User: A phenylalanine sits on a loop in the binding site of my target, a flavodoxin domain-containing protein from Bacillota. How does a 90-residue minibinder meet it?

Target sequence: MVKIAVIYATKTNHSKKLAQAIASALNIEAQNIKENPILKGIDMIFIVGGIYGGVSMPELIEYVNKIDEQTLKHAALVTSCASGKQMQTVVRSILEEKAVKVLDEFVCKGNFLFVSAKHPNSNDLKEAADFALKIASSNI

Starting binder: SPNLTPGERRISRSFYRDVLRIRDRLIRIKRLIDAGRNAEARRLAASVMADVERDIARIEALGMPALKPYHDNMIIAKYQVLGYRYTLNQ

A model of the two together, with the target as the first chain:
Amino acid sequence: MVKIAVIYATKTNHSKKLAQAIASALNIEAQNIKENPILKGIDMIFIVGGIYGGVSMPELIEYVNKIDEQTLKHAALVTSCASGKQMQTVVRSILEEKAVKVLDEFVCKGNFLFVSAKHPNSNDLKEAADFALKIASSNI
Amino acid sequence: SPNLTPGERRISRSFYRDVLRIRDRLIRIKRLIDAGRNAEARRLAASVMADVERDIARIEALGMPALKPYHDNMIIAKYQVLGYRYTLNQ
């Protein structure tokens, strides 16, 4: 049985909503990185975060840098950004340095200072959940 | 908001204008970075960070629920500056 964690970094509600949709689809709870979630025995991690100025939140980068769990083999990234085109490249690089394979990345559009206030919408949440189910089922 | 006093509406409009000015300056930081003008980008980022942190502190001190959207936007702007500074230090 593959043990899965869903973690998120957020200062607003956007990444929390995405993380909760994913965790609900997987029958687990999403954990905020500010609570310093423990990854003991975890095989796969979903990392949910936004892109700000082309980069993940510093607190997320710091959390991922501190990951030291031997059972952790795989990751999937769930990313929000104003353009809908940016990815968690720093997080990906750190995970790859730790021999954690990033299986895929889901990117959805986020808000940018009064420009787009309607995300995440219900379709974004459904697509994130479907992404998570696909990744979880294919890691047999 | 229809429930604000005239004084509260003036305060809200002031923060709204600050968010728009900060948005424009964040766009300019990215343009400077893309052009390789890193010293100018660093100076602008420092200036924007100072203004963002001042507005966060002012909003928190006022304690007006109507300012939550501007507080959220200033927090987002802070993290955008932090991202640009990360890129500039690589």

Expert: That residue is the target's Phe114, and binder helices 1 and 3 both touch it. Helix 3 also runs past target Lys11, Thr12 and Tyr52. All structures and binding changes here are computed, with no measurement to confirm them. Each mutant is compared with the template, meaning the best binder so far.

User: What happens with tyrosine 84 to serine?

Expert: Binder Tyr84, on helix 3, rests against target Gly53. The mutation is expected to hurt binding. The mutant cannot be placed reliably on the target, but serine is plausibly too short to cover the backbone that glycine leaves exposed.

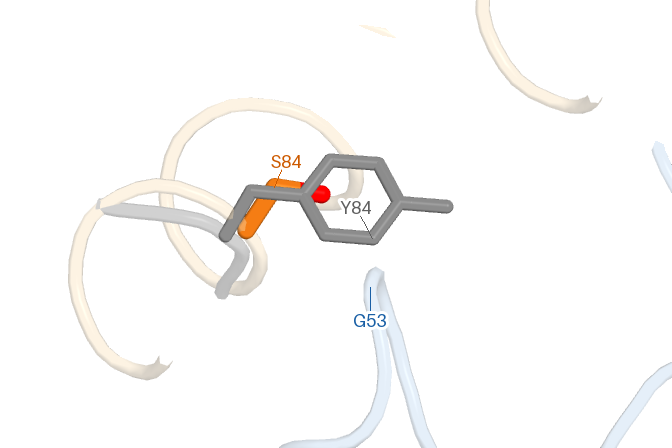
Tyrosine 84 to serine beside target Gly53, with the old side chain gray, the new one orange and the target blue. These views use one predicted model apiece and draw its polar contacts as dashes; the discussion ignores those that don't recur across predictions.

User: And tyrosine 79 to arginine?

Expert: On helix 3, Tyr79 hydrogen-bonds to target Lys11 and Glu59 and also touches Tyr52, Met57 and Pro58. Arginine is expected to hurt badly. No dependable binding geometry emerges. Although arginine could in principle pair with the glutamate, it probably cannot replace the ring's packing, and the lysine may repel it.

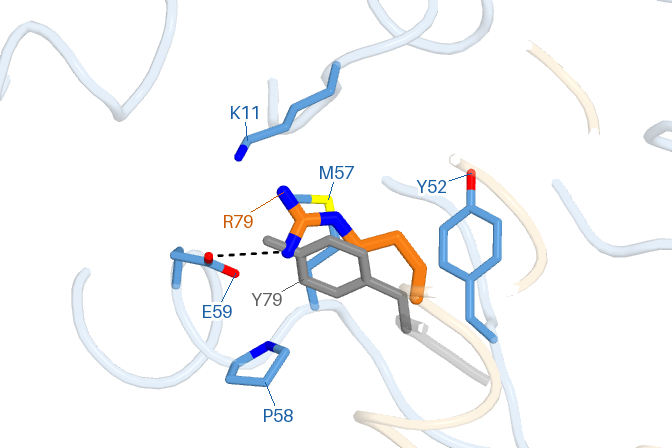
Tyrosine 79 to arginine among target Lys11, Tyr52, Met57, Pro58 and Glu59.

User: What about isoleucine 76 to methionine?

Expert: Ile76 reaches from helix 3 to target Thr12, Tyr52 and Leu113. Predicted binding is about the same, so the template stays. Methionine keeps only Tyr52 as a partner, and binder Tyr79 loses its hydrogen bond to target Lys11. The contacts do not explain why these losses cost so little.

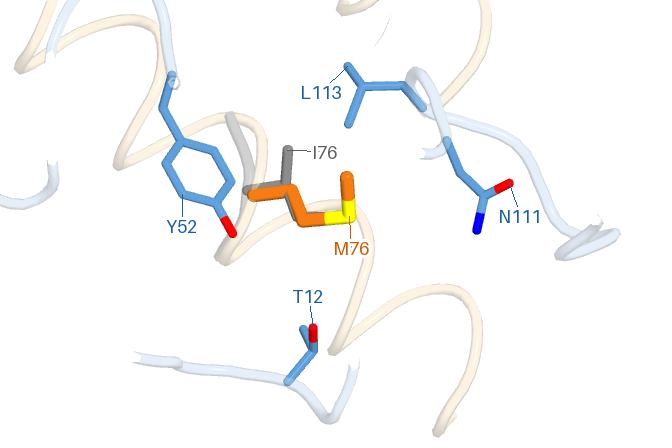
Isoleucine 76 to methionine with target Thr12, Tyr52, Asn111 and Leu113.

User: How does tyrosine 70 to phenylalanine fare?

Expert: Tyr70, on helix 3, leans on target Phe114. The mutation is expected to be neutral and is not kept. Phenylalanine makes the same contact, suggesting that the hydroxyl adds little.

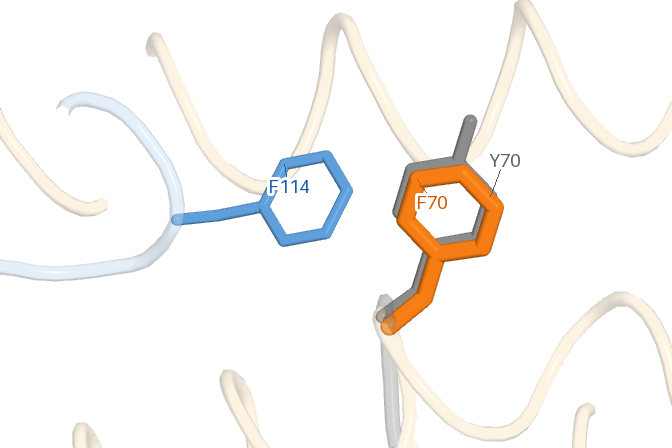
Tyrosine 70 to phenylalanine next to target Phe114.

User: What does glutamine 80 to tyrosine do?

Expert: Gln80, on helix 3, touches target Tyr52 and Phe112. Tyrosine is expected to help greatly, and this mutant becomes the template. The ring keeps both partners and adds target Gly53. Elsewhere, binder Arg23 gains target Val115, while binder Tyr79 loses its hydrogen bond to target Lys11. A broad, flat ring probably fills the space by the target's aromatic residues better than a flexible polar amide.

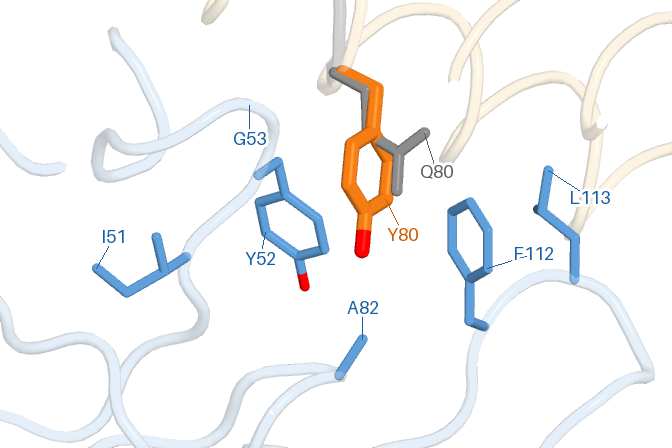
Glutamine 80 to tyrosine amid target Tyr52, Gly53, Phe112 and their neighbours.

User: And alanine 45 to leucine?

Expert: Ala45 lies on helix 2, with no lasting contact with the target. The mutation is expected to help, and it joins Tyr80 in the template. Leucine makes no lasting contact either, but binder Thr87 gains a hydrogen bond to the backbone of target Gly53. The larger side chain may adjust how the binder's helices sit together, an indirect effect that the contacts cannot establish.

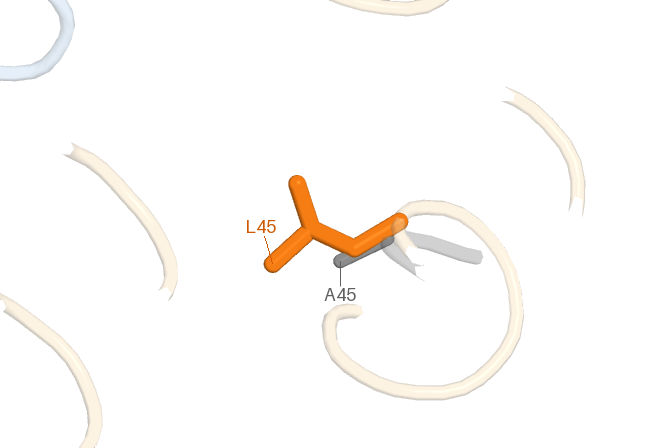
Alanine 45 to leucine, with no target residue near enough to draw.

User: What about valine 19 to phenylalanine?

Expert: In this template, Val19 on helix 1 nestles against target Leu113 and Phe114. Phenylalanine is expected to hurt severely. It retains only Phe114, which binder Tyr16 no longer touches. Binder Arg23 loses target Phe112 and its hydrogen bond to the Leu113 backbone. Binder Leu26 and Ile76 pick up target Leu113 and Lys11 respectively, so the bulky ring seems to push the interface into a poorer arrangement.

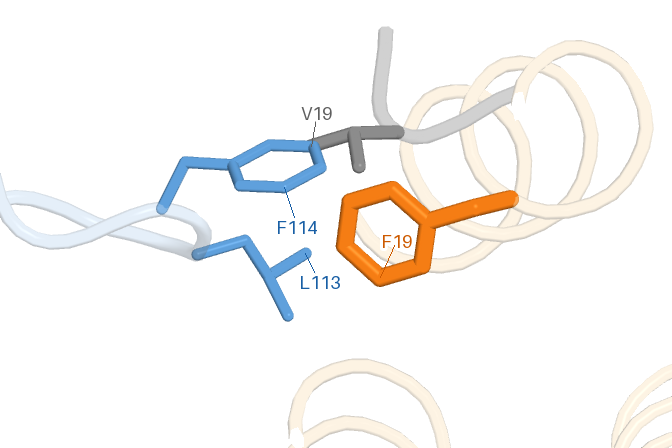
Valine 19 to phenylalanine facing target Leu113 and Phe114.

User: How about proline 69 to glutamate?

Expert: Pro69, on helix 3, touches target Phe114. Little change in binding is expected, and proline stays. Glutamate holds the same contact, which apparently does not depend on proline's ring.

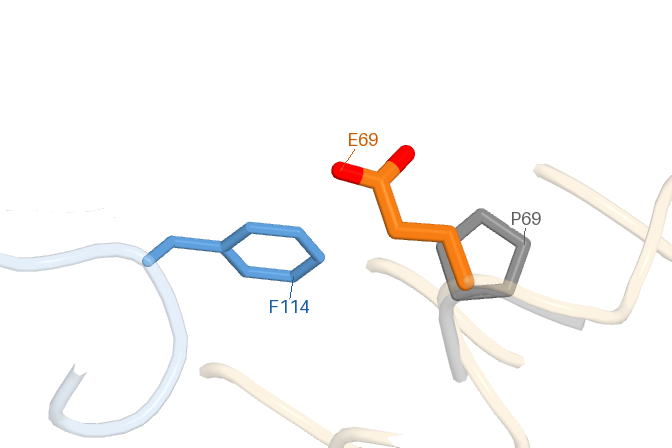
Proline 69 to glutamate near target Phe114.

User: And isoleucine 75 to valine?

Expert: Ile75, on helix 3, lies against target Lys11. Valine is expected neither to help nor to hurt, leaving the template unchanged. It still reaches the lysine, so isoleucine's extra carbon looks dispensable.

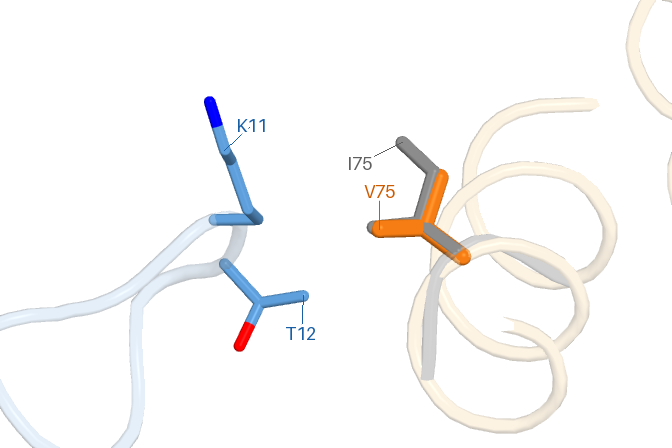
Isoleucine 75 to valine by target Lys11 and Thr12.

User: What comes of tyrosine 80 to alanine?

Expert: The template's Tyr80 contacts target Tyr52, Gly53, Phe112 and Leu113. Removing the ring is expected to hurt. Alanine keeps only Tyr52 and Phe112, and binder Arg23, Leu26 and Ile27 all lose Phe112. New contacts, including a hydrogen bond from binder Asn73 to the target's Leu113 backbone, do not make up the difference. The ring probably both fills space and holds target Phe112 against helix 1.

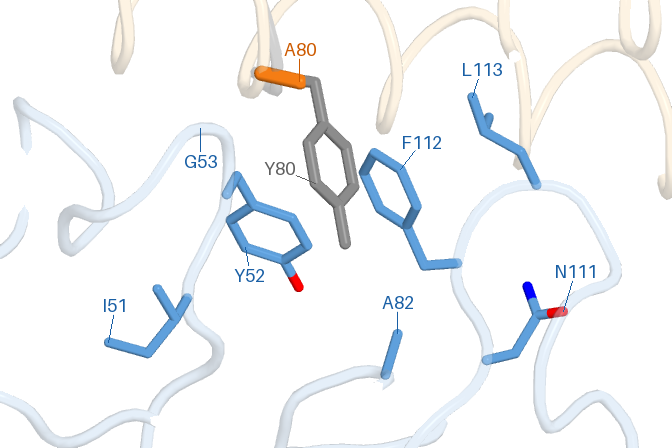
Tyrosine 80 to alanine with target residues including Tyr52, Gly53, Phe112 and Leu113.

User: What about tyrosine 16 to valine?

Expert: Tyr16, on helix 1, sits against target Phe114. This mutation is expected to hurt. Valine only grazes the phenylalanine, and binder Pro69 loses it too. Binder Arg23 gives up its hydrogen bond to target Leu113, and binder Leu26 parts from target Phe112. Valine likely lacks the reach to help enclose Phe114.

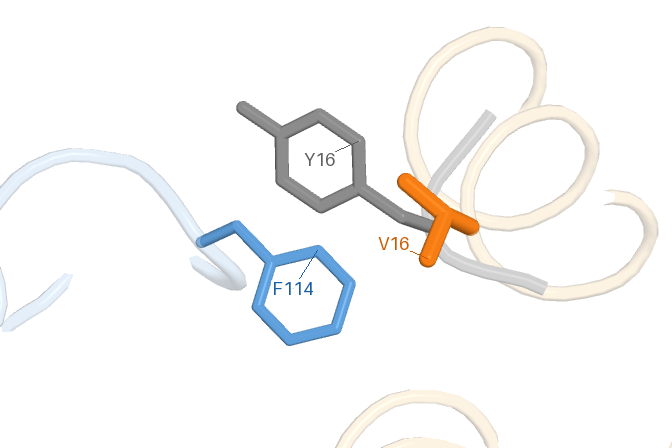
Tyrosine 16 to valine opposite target Phe114.

User: And tyrosine 80 to isoleucine?

Expert: Binder Tyr80 spans from target Tyr52 and Gly53 to Phe112 and Leu113. Isoleucine is expected to hurt a great deal. It touches just Tyr52 and Phe112, binder Leu26 loses Phe112, and binder Thr87 loses its hydrogen bond to Gly53. With glutamine and alanine also trailing tyrosine, the position seems to need a long, flat side chain more than a merely hydrophobic one. Branching near the backbone may make isoleucine more awkward than alanine.

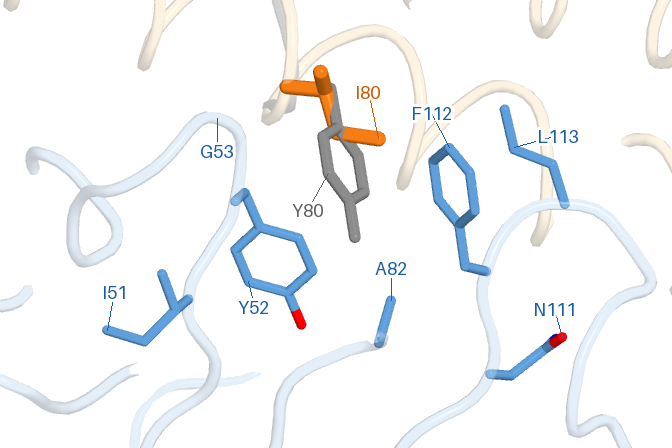
Tyrosine 80 to isoleucine among target Tyr52, Gly53, Phe112, Leu113 and nearby residues.

User: How does aspartate 72 to isoleucine turn out?

Expert: Asp72, on helix 3, meets target Thr12. The swap is expected to hurt sharply. Isoleucine merely brushes target Lys11 and Thr12. On helix 1, Val19 loses its contact with target Leu113, Arg23 its hydrogen bond to that residue, and Leu26 its contact with target Phe112. A small acidic group probably suits this polar patch better than a branched hydrocarbon.

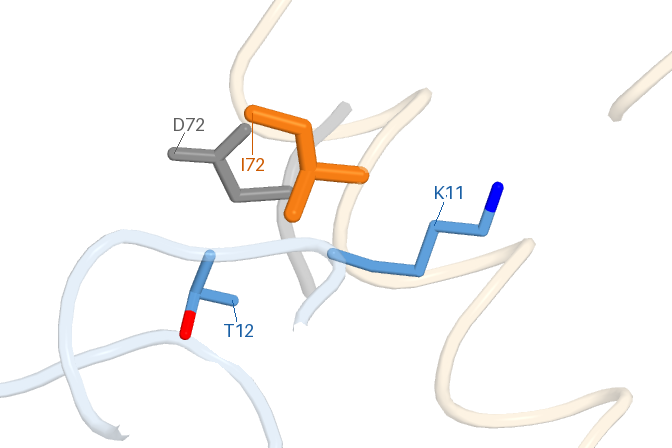
Aspartate 72 to isoleucine beside target Lys11 and Thr12.

User: What about isoleucine 22 to leucine?

Expert: Ile22, on helix 1, only skims target Leu113. Binding is expected to stay much the same, and the mutation is not carried forward. Leucine's contact is just as faint, so the position probably lies too near the rim for this change of shape to matter.

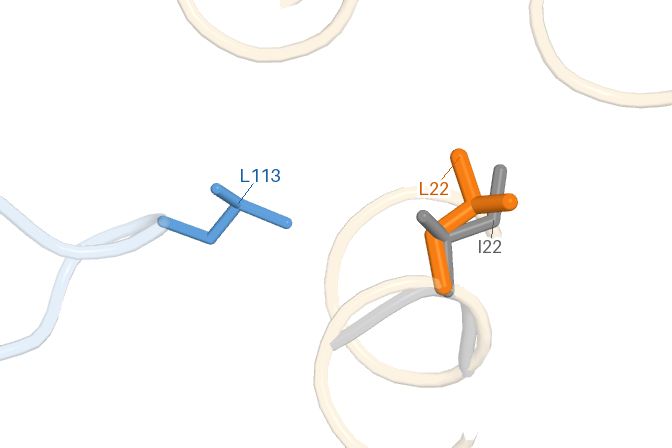
Isoleucine 22 to leucine near target Leu113.

User: And valine 19 to methionine?

Expert: Binder Val19 touches target Leu113 and Phe114. Methionine is expected to hurt greatly, although it keeps both contacts. Binder Arg23 loses its hydrogen bond to the Leu113 backbone, and binder Asn73 trades its bond to target Asn111 for one to the Phe114 backbone. The longer side chain may shift this target loop away from its usual polar partners.

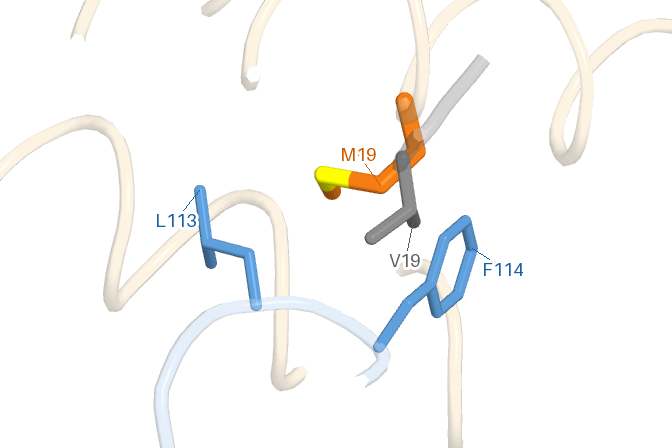
Valine 19 to methionine with target Leu113 and Phe114.

User: What happens with isoleucine 76 to phenylalanine?

Expert: Binder Ile76 sits among target Thr12, Tyr52 and Leu113. A ring here is expected to hurt badly. It keeps Thr12 and Tyr52 but exchanges Leu113 for target His14. Hydrogen bonds from binder Arg23 to target Leu113 and from binder Asn73 to target Asn111 disappear. Since methionine loses Leu113 at little cost in the starting binder, the likelier problem is rigid bulk disturbing those bonds.

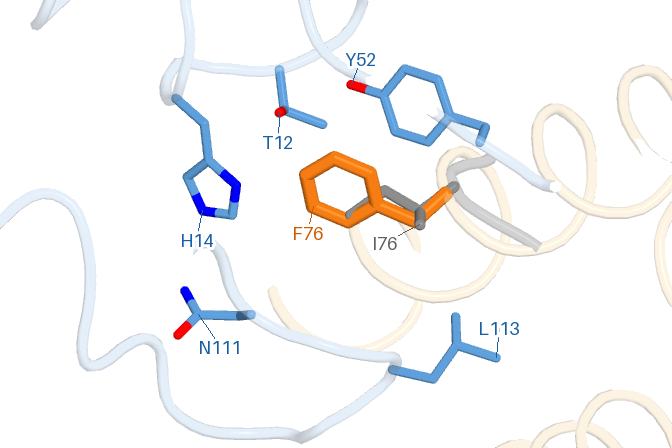
Isoleucine 76 to phenylalanine amid target Thr12, His14, Tyr52, Asn111 and Leu113.

User: How about valine 19 to leucine?

Expert: The partners of binder Val19 are again target Leu113 and Phe114. Even one extra carbon is expected to hurt severely. Leucine keeps only Phe114, and binder Arg23 loses its hydrogen bond to Leu113. Binder Pro69 and Asp72 come away from target Phe114 and Thr12 respectively. Every larger replacement at position 19 breaks that same bond, which suggests a space sized for valine.

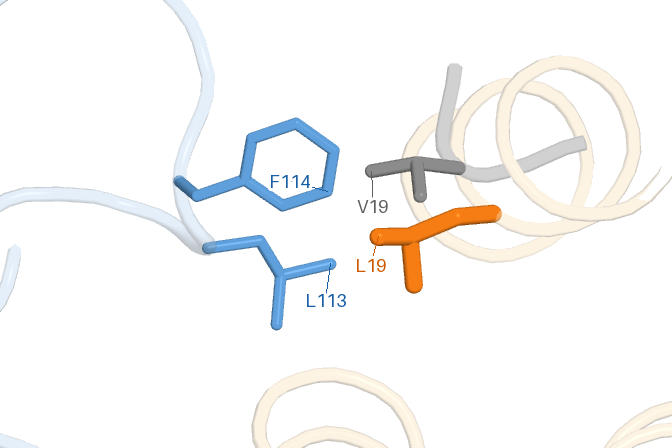
Valine 19 to leucine alongside target Leu113 and Phe114.

User: And tyrosine 86 to aspartate?

Expert: Tyr86, near the end of helix 3, covers target Val55. Aspartate is expected to hurt. It hardly reaches the valine, and a short, charged side chain is presumably a poor match for that nonpolar surface.

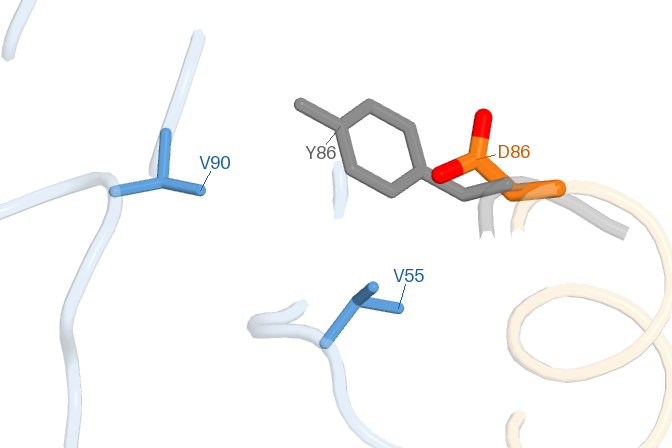
Tyrosine 86 to aspartate by target Val55 and Val90.

User: Which design comes out best overall?

Expert: The template carrying glutamine 80 to tyrosine and alanine 45 to leucine. It is predicted to bind far better than the starting binder, and its interface is modelled with confidence.

Final sequence: SPNLTPGERRISRSFYRDVLRIRDRLIRIKRLIDAGRNAEARRLLASVMADVERDIARIEALGMPALKPYHDNMIIAKYYVLGYRYTLNQ

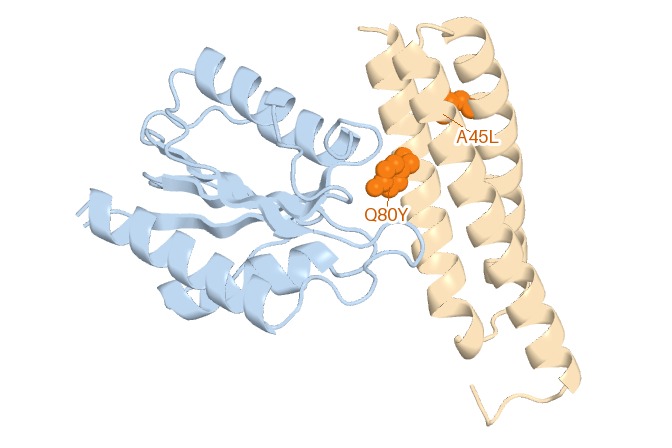
The whole final complex, with the target pale blue, the binder pale orange and binder Leu45 and Tyr80 as orange spheres.

User: So what does this target want from a binder?

Expert: The predictions favor aromatic side chains laid against the target's loops. Binder Tyr80 bridges target Tyr52 and Phe112, while binder Tyr79 combines ring packing with a hydrogen bond to target Glu59. Binder Tyr16, Tyr84 and Tyr86 cover target Phe114, Gly53 and Val55 respectively.

Between these rings, they favor a close fit in the binder: a small valine at 19, isoleucine or flexible methionine at 76, and aspartate at 72. This fit appears to let binder Arg23 and Asn73 hydrogen-bond to the target's Leu113 backbone and Asn111. Leucine is preferred at binder position 45, probably indirectly, while positions 22, 69, 70 and 75 tolerate the replacements tried.

The changes to avoid, on these predictions, are replacing those interface rings with nonaromatic side chains, enlarging position 19, forcing a ring into 76, and putting a branched hydrophobic residue at 72.